Mutating a nanobody against a HicB-like antitoxin

The target is a HicB-like antitoxin domain-containing protein from Bacillota.

Target sequence: MKKDCYVYPAIFTYEDDGISVEFPDLPGCLTCADTTEEAIKMAKEALGLHLYGIEEENETLPVASNIRDLSLEKNQIPILIDIEF

Starting nanobody: EVQLVESGGGVVQPGGSLRLSCAASGFTSSRNIMYWYRQAAGIERELIAYIILGSRTNYVDSVKGRFTISRDNSENTMYLQMNSLRAEDTGLYYCARPNKEFRVVTQLTSAFAHWGQGTLVTVSS

Backbone model:
Amino acid sequence: MKKDCYVYPAIFTYEDDGISVEFPDLPGCLTCADTTEEAIKMAKEALGLHLYGIEEENETLPVASNIRDLSLEKNQIPILIDIEF
Amino acid sequence: EVQLVESGGGVVQPGGSLRLSCAASGFTSSRNIMYWYRQAAGIERELIAYIILGSRTNYVDSVKGRFTISRDNSENTMYLQMNSLRAEDTGLYYCARPNKEFRVVTQLTSAFAHWGQGTLVTVSS
Repeated sequence: MKKDCYVYPAIFTYEDDGISVEFPDLPGCLTCADTTEEAIKMAKEALGLHLYGIEEENETLPVASNIRDLSLEKNQIPILIDIEF
Repeated sequence: EVQLVESGGGVVQPGGSLRLSCAASGFTSSRNIMYWYRQAAGIERELIAYIILGSRTNYVDSVKGRFTISRDNSENTMYLQMNSLRAEDTGLYYCARPNKEFRVVTQLTSAFAHWGQGTLVTVSS
């Protein structure tokens, strides 16, 4: 496989019981953590696994949303998550 | 050891309602990622809804507005309230959660998730 870099926005939601991570373009690609650093690491792992699954099924990868178009709540921040195969 | 047990399935007419339960044991953290999936005969399991950290929920378009996930704060139980049921909602309903709360659950990564045995929902007139 050609070495490719993939970038998708993730929405980090900060709550009293932790940080949840969702990918608006990748339904079911989720993780959570106690710190932002851990959440970024887990988000990369989740993204890699999810995209691997899509490619194994020979499905088309979704087009990534523009981070500026995301609708965010006050306790949310968007972070671009990249992986390289 | 983690165990998930679904219940609440049954036979219901179109337009009816059912409330599914997913009882989990062996989980002690409030940081639960839990999913609802369904499987019609001859089709792969499809994700229909999820909940993260007790309150953040999402749904696929086909069930949005009709199905609601909730969690009981005093129990390790997740619920799926299903209203306005349709024939295409017929299937085996599974709850699932990641082997670690940081991993994705999909039909390709089922080895990374804990699954229940399912509860059957039949919508027919």

All structures and outcomes here come from computation, not from experiment.

1. The binder's threonine 106, in CDR3, rests against target His50. With the mutation of threonine 106 to serine, the design is predicted to bind far better and becomes the best design so far. Ser106 holds no steady contact, binder Leu53 trades target Ser20 for Asp17, and binder Arg56 stops packing against target Thr13. These shifts do not readily explain the gain.

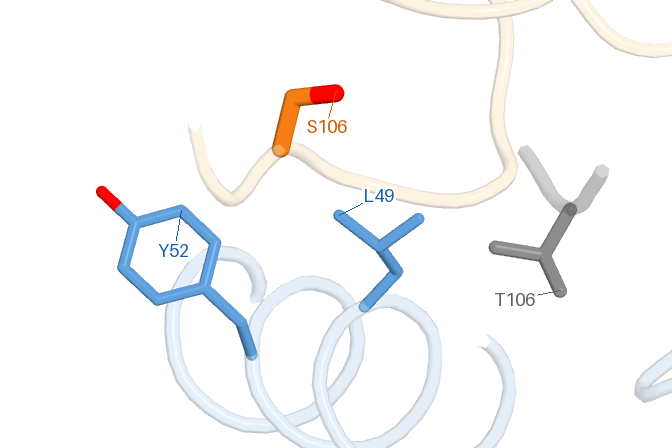
Threonine 106 to serine near target Leu49 and Tyr52, with the old side chain gray, the new one orange and target residues blue. The close-ups each come from a single predicted structure, whose polar contacts are dashed; the text goes by what most predictions agree on, which may be fewer bonds.

2. Leucine 53 to threonine changes a CDR2 residue that touches target Asp17, Gly18, Ile19 and Cys32. The variant is predicted to bind far worse and is dropped. It cannot be placed reliably on the target, perhaps because the shorter, more polar threonine cannot cover that patch.

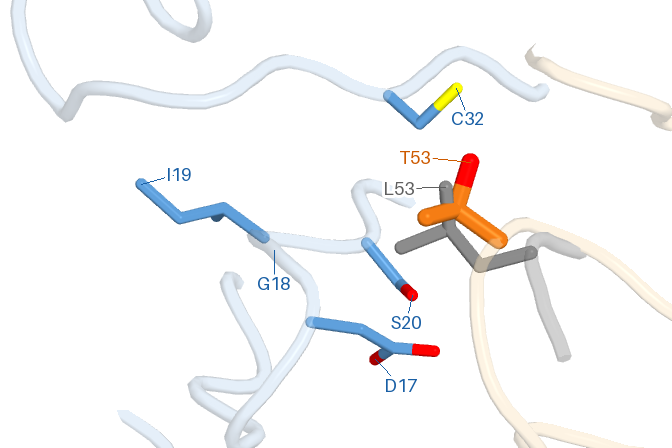
Leucine 53 to threonine, with target Asp17, Gly18, Ile19 and Cys32.

3. In CDR1, isoleucine 33 to phenylalanine alters a side chain lying along the target strand at Leu30, Thr31 and Cys32. Predicted binding is far worse, so isoleucine stays. No dependable pose emerges, and the ring may be too bulky for this spot.

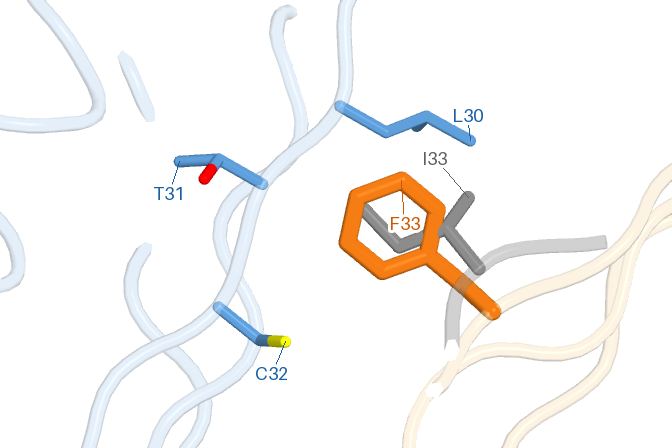
Isoleucine 33 to phenylalanine beside target Leu30, Thr31 and Cys32.

4. This trial pairs asparagine 32 to threonine in CDR1 with leucine 108 to tyrosine in CDR3. The asparagine has no steady partner, and the leucine only grazes target His50. The pair is predicted to bind far worse and is discarded. The pose becomes uncertain. Tyrosine might crowd the target helix, but either mutation could be responsible.

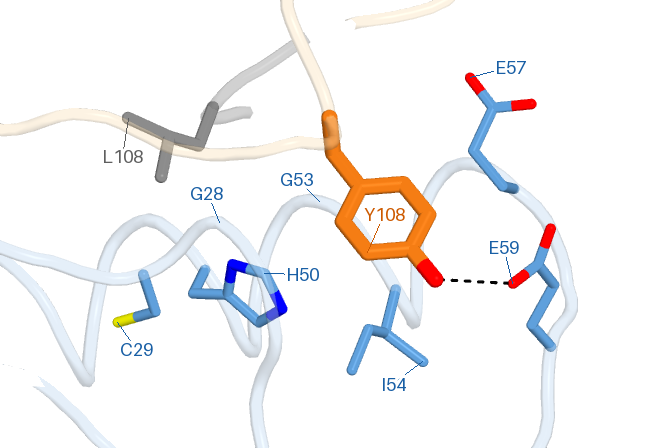
Leucine 108 to tyrosine near target His50, Gly53, Ile54 and Glu57.

5. Arginine 31 to lysine in CDR1 comes with leucine 53 to glycine. The arginine forms a salt bridge with target Asp34, while the leucine covers target Asp17 through Ile19 and Cys32. This design is predicted to bind far worse, and neither mutation is kept. There is no reliable pose to inspect. Losing the leucine's packing would fit trial 2, though that effect is not isolated here.

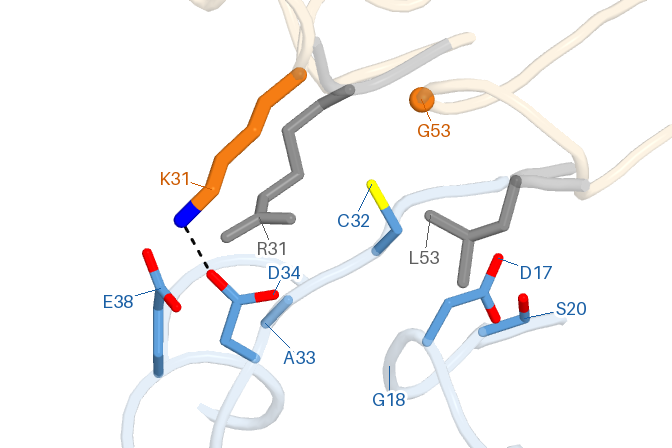
Arginine 31 to lysine and leucine 53 to glycine, with target Asp17, Gly18, Cys32 and Asp34.

6. Arginine 56 to lysine changes a CDR2 residue that leans on target Ser20 and forms salt bridges with target Glu22 and Glu73. The lysine version is predicted to bind far worse and is set aside. Its position on the target is unresolved. Charge alone seems insufficient, possibly because arginine's broad guanidinium group spans both carboxylates more easily than a single amine can.

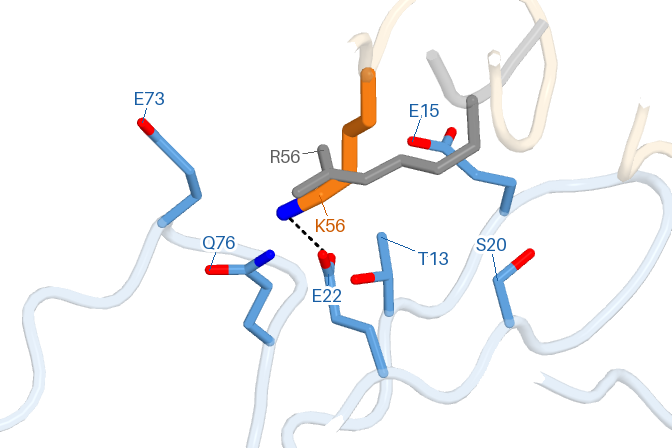
Arginine 56 to lysine among target Thr13, Ser20, Glu22 and Glu73.

7. Leucine 53 to methionine is combined with glutamine 107 to tyrosine in CDR3. The leucine sits on target Asp17 through Ile19 and Cys32, and the glutamine brushes target Glu57. The combination is predicted to bind worse and is dropped. Met53 keeps the patch except Ile19, while Tyr107 only skims target Pro27 and Glu59. Binder Ile52 also loses target Glu22 and Leu30, and binder Arg56 loses its bridge to Glu73. CDR2 appears less well seated, which could stem from either mutation.

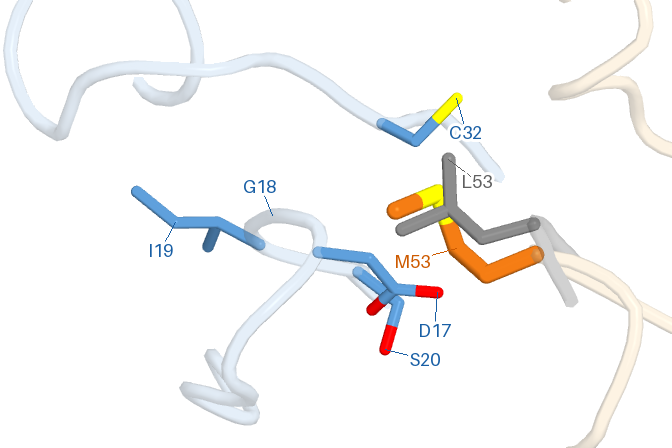
Leucine 53 to methionine, with target Asp17, Gly18, Ile19 and Cys32.

8. Tyrosine 35 to isoleucine replaces a CDR1 ring that contacts target Gly28 and Leu30 and hydrogen bonds to the Gly28 backbone. The result is predicted to bind worse, so tyrosine remains. Ile35 has no lasting contact, binder Ile52 leaves Leu30, and binder Arg56 parts from target Glu73. Hydrogen bonds appear from binder Val105, Ser106 and Gln107 to target Leu30, His50 and Gly28, respectively, but they apparently cannot replace tyrosine's reach and hydroxyl.

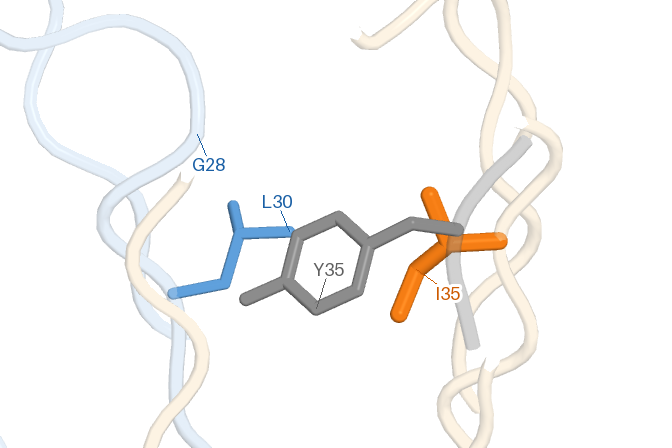
Tyrosine 35 to isoleucine beside target Gly28 and Leu30.

9. Arginine 31 to alanine is made together with valine 104 to alanine in CDR3. The arginine pairs with target Asp34, and the valine just reaches target Leu49. The double mutant is predicted to bind better and is now the best design so far. Ala31 gives up the salt bridge, while Ala104 settles against target Glu45 and Ala46. Binder Asn32 now touches target Cys32, and binder Ser55 hydrogen bonds to target Glu15. A smaller residue at 104 may let CDR3 approach the helix, although the credit cannot be divided between the mutations.

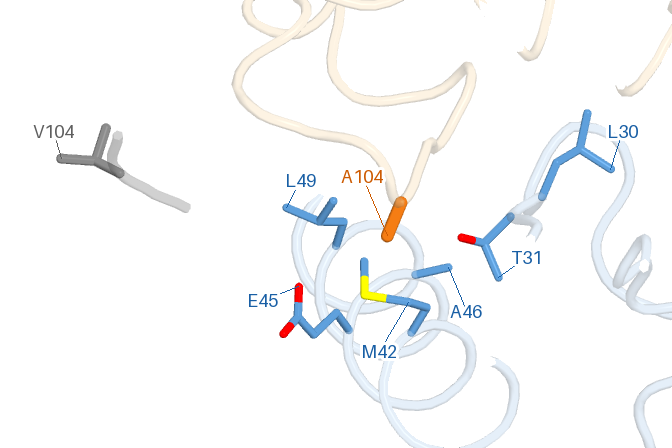
Valine 104 to alanine near target Glu45, Ala46 and Leu49.

10. In CDR2, tyrosine 50 to leucine changes a residue that lies against target Glu22 and Leu30 and hydrogen bonds to that glutamate. Binding is predicted to be far worse, and the mutation is not kept. No trustworthy pose results, plausibly because leucine offers neither the flat ring nor the hydroxyl.

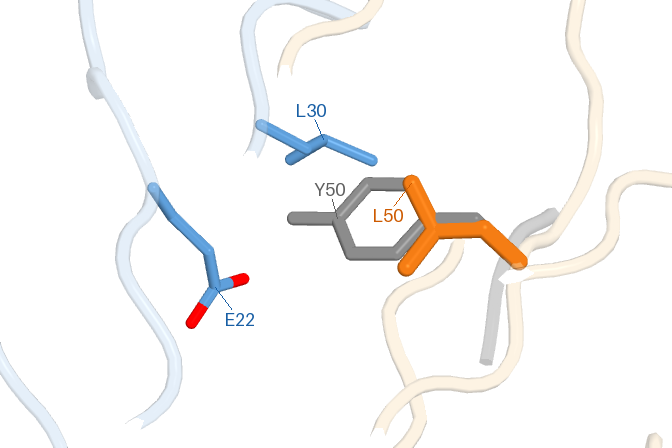
Tyrosine 50 to leucine, with target Glu22 and Leu30.

11. Threonine 109 to glutamine lengthens a CDR3 side chain in light contact with target Leu49, Tyr52 and Gly53. It is predicted to bind far worse, so threonine stays. Gln109 actually packs more fully against the same residues, so the contacts do not explain the loss.

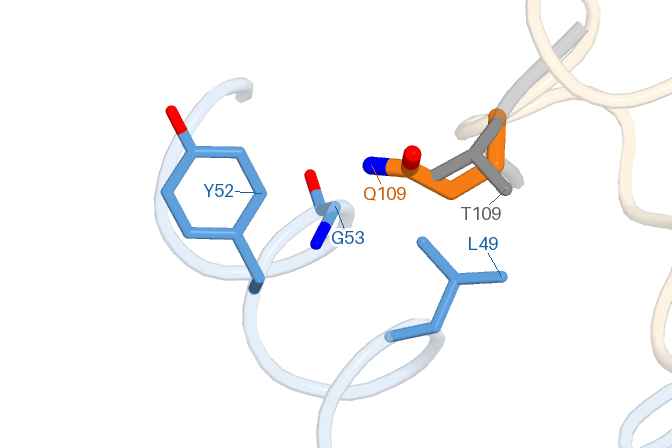
Threonine 109 to glutamine beside target Leu49, Tyr52 and Gly53.

12. Valine 105 to tryptophan falls where the CDR3 backbone hydrogen bonds to the backbone of target Leu30. The variant is predicted to bind far worse and is discarded. That bond survives and the backbone of binder Arg103 gains one to target Thr31, but binder Ile52 loses Leu30. The large indole may disturb neighboring packing, though the visible change is modest for such a drop.

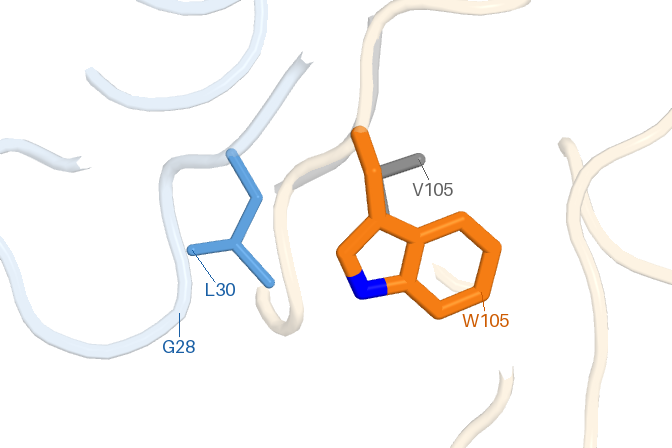
Valine 105 to tryptophan near target Gly28 and Leu30.

13. Glutamine 107 to glycine removes a side chain that hydrogen bonds to the backbone of target Pro27. The glutamine also rests on target Gly28 and pairs with it backbone to backbone. With glycine the design is predicted to bind better, making it the best design so far. Only the backbone bond to Gly28 remains. Glycine's small size and flexibility may let the loop form it with less strain.

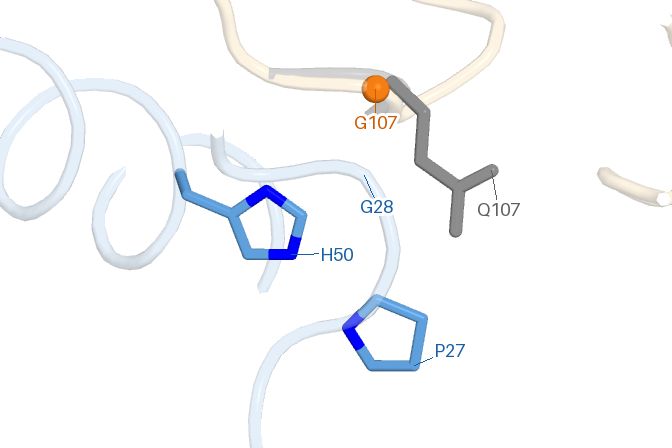
Glutamine 107 to glycine, with target Pro27, Gly28 and His50.

14. Tyrosine 35 to phenylalanine accompanies serine 106 to histidine. The tyrosine bonds to target Gly28 and covers Leu30, while the serine by now touches target Leu49 and hydrogen bonds to His50. Together they yield a design predicted to bind far worse, and both are dropped. The pose is undetermined. The missing tyrosine hydroxyl could matter, as could extra bulk at 106, where serine already outperforms threonine.

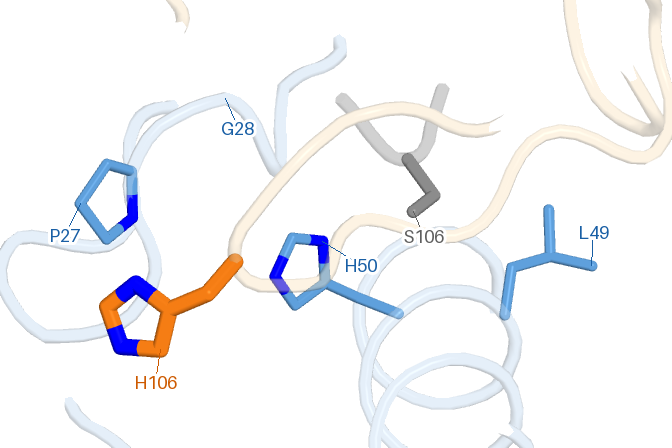
Serine 106 to histidine near target Pro27, Gly28, Leu49 and His50.

15. Within CDR3, phenylalanine 102 to threonine joins glycine 107 to glutamate. The phenylalanine has no consistent contact, and the glycine holds its backbone bond to target Gly28. This pair is predicted to bind worse and is not carried forward. Thr102 remains unengaged, and Glu107 keeps the bond and adds packing against Gly28, but binder Ser110 loses its hydrogen bond to target Glu57. A stiffer loop or added negative charge near an acidic target might be responsible, though position 102 could also contribute.

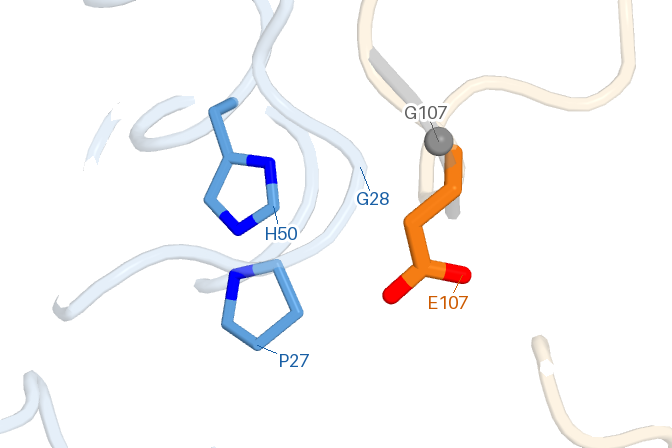
Glycine 107 to glutamate beside target Pro27, Gly28 and His50.

16. Alanine 104 to arginine is paired with glycine 107 to glutamine. The alanine nestles against target Glu45 and Ala46, and the glycine bonds to the backbone of target Gly28. Predicted binding is far worse, so both small residues stay. No convincing pose is found. Restoring glutamine reverses trial 13, and arginine may also be too large to fit against the helix.

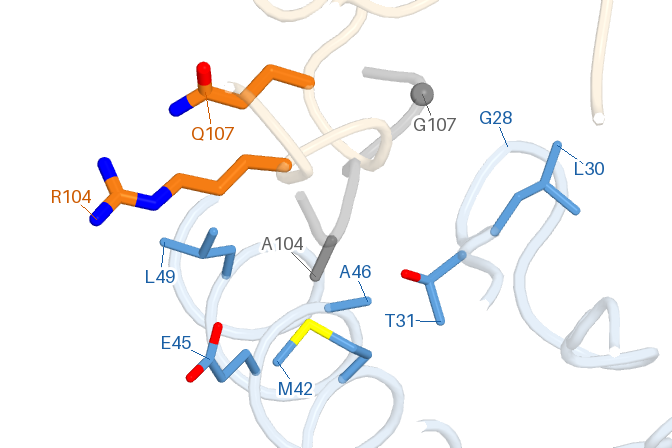
Alanine 104 to arginine and glycine 107 to glutamine, with target Gly28, Glu45, Ala46 and Leu49.

The best design overall comes from trial 13 and is predicted to bind far better than the start, with a confidently modelled interface. It carries arginine 31 to alanine, valine 104 to alanine, threonine 106 to serine and glutamine 107 to glycine.

Final sequence: EVQLVESGGGVVQPGGSLRLSCAASGFTSSANIMYWYRQAAGIERELIAYIILGSRTNYVDSVKGRFTISRDNSENTMYLQMNSLRAEDTGLYYCARPNKEFRAVSGLTSAFAHWGQGTLVTVSS

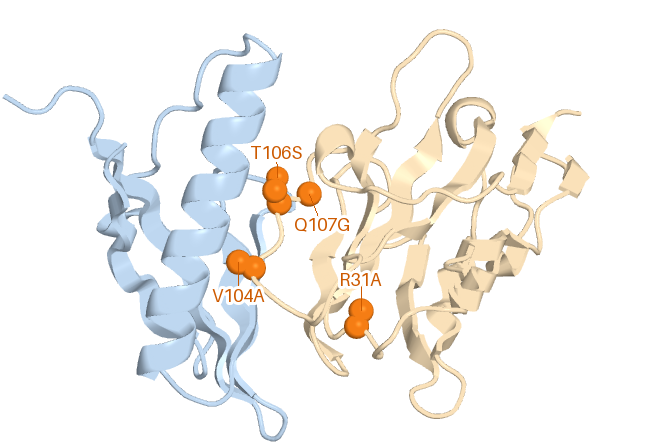
The final complex, with the target pale blue, the binder pale orange and side chains that differ from the start as orange spheres.

Against this target, the predictions favor small CDR3 side chains: alanine at 104 against target Glu45 and Ala46, serine at 106 bonding to target His50, and glycine at 107. Binder positions 105 and 107 hold target Leu30 and Gly28 through backbone hydrogen bonds.

In CDR1 and CDR2, they favor keeping the branched hydrophobic Ile33 and Leu53 over the target's Leu30 to Cys32 strand and Asp17 loop, with binder Ile52 packing alongside. They also favor tyrosines at 35 and 50, bonding to target Gly28 and Glu22, and arginine at 56, bridging target Glu22 and Glu73. The salt bridge from binder position 31 appears dispensable.

The predictions argue against replacing those anchors, even conservatively, and against larger side chains at 33, 105 and 109. Bulk at 104, 106 and 108 also looks unfavorable, although that evidence comes mostly from paired mutations.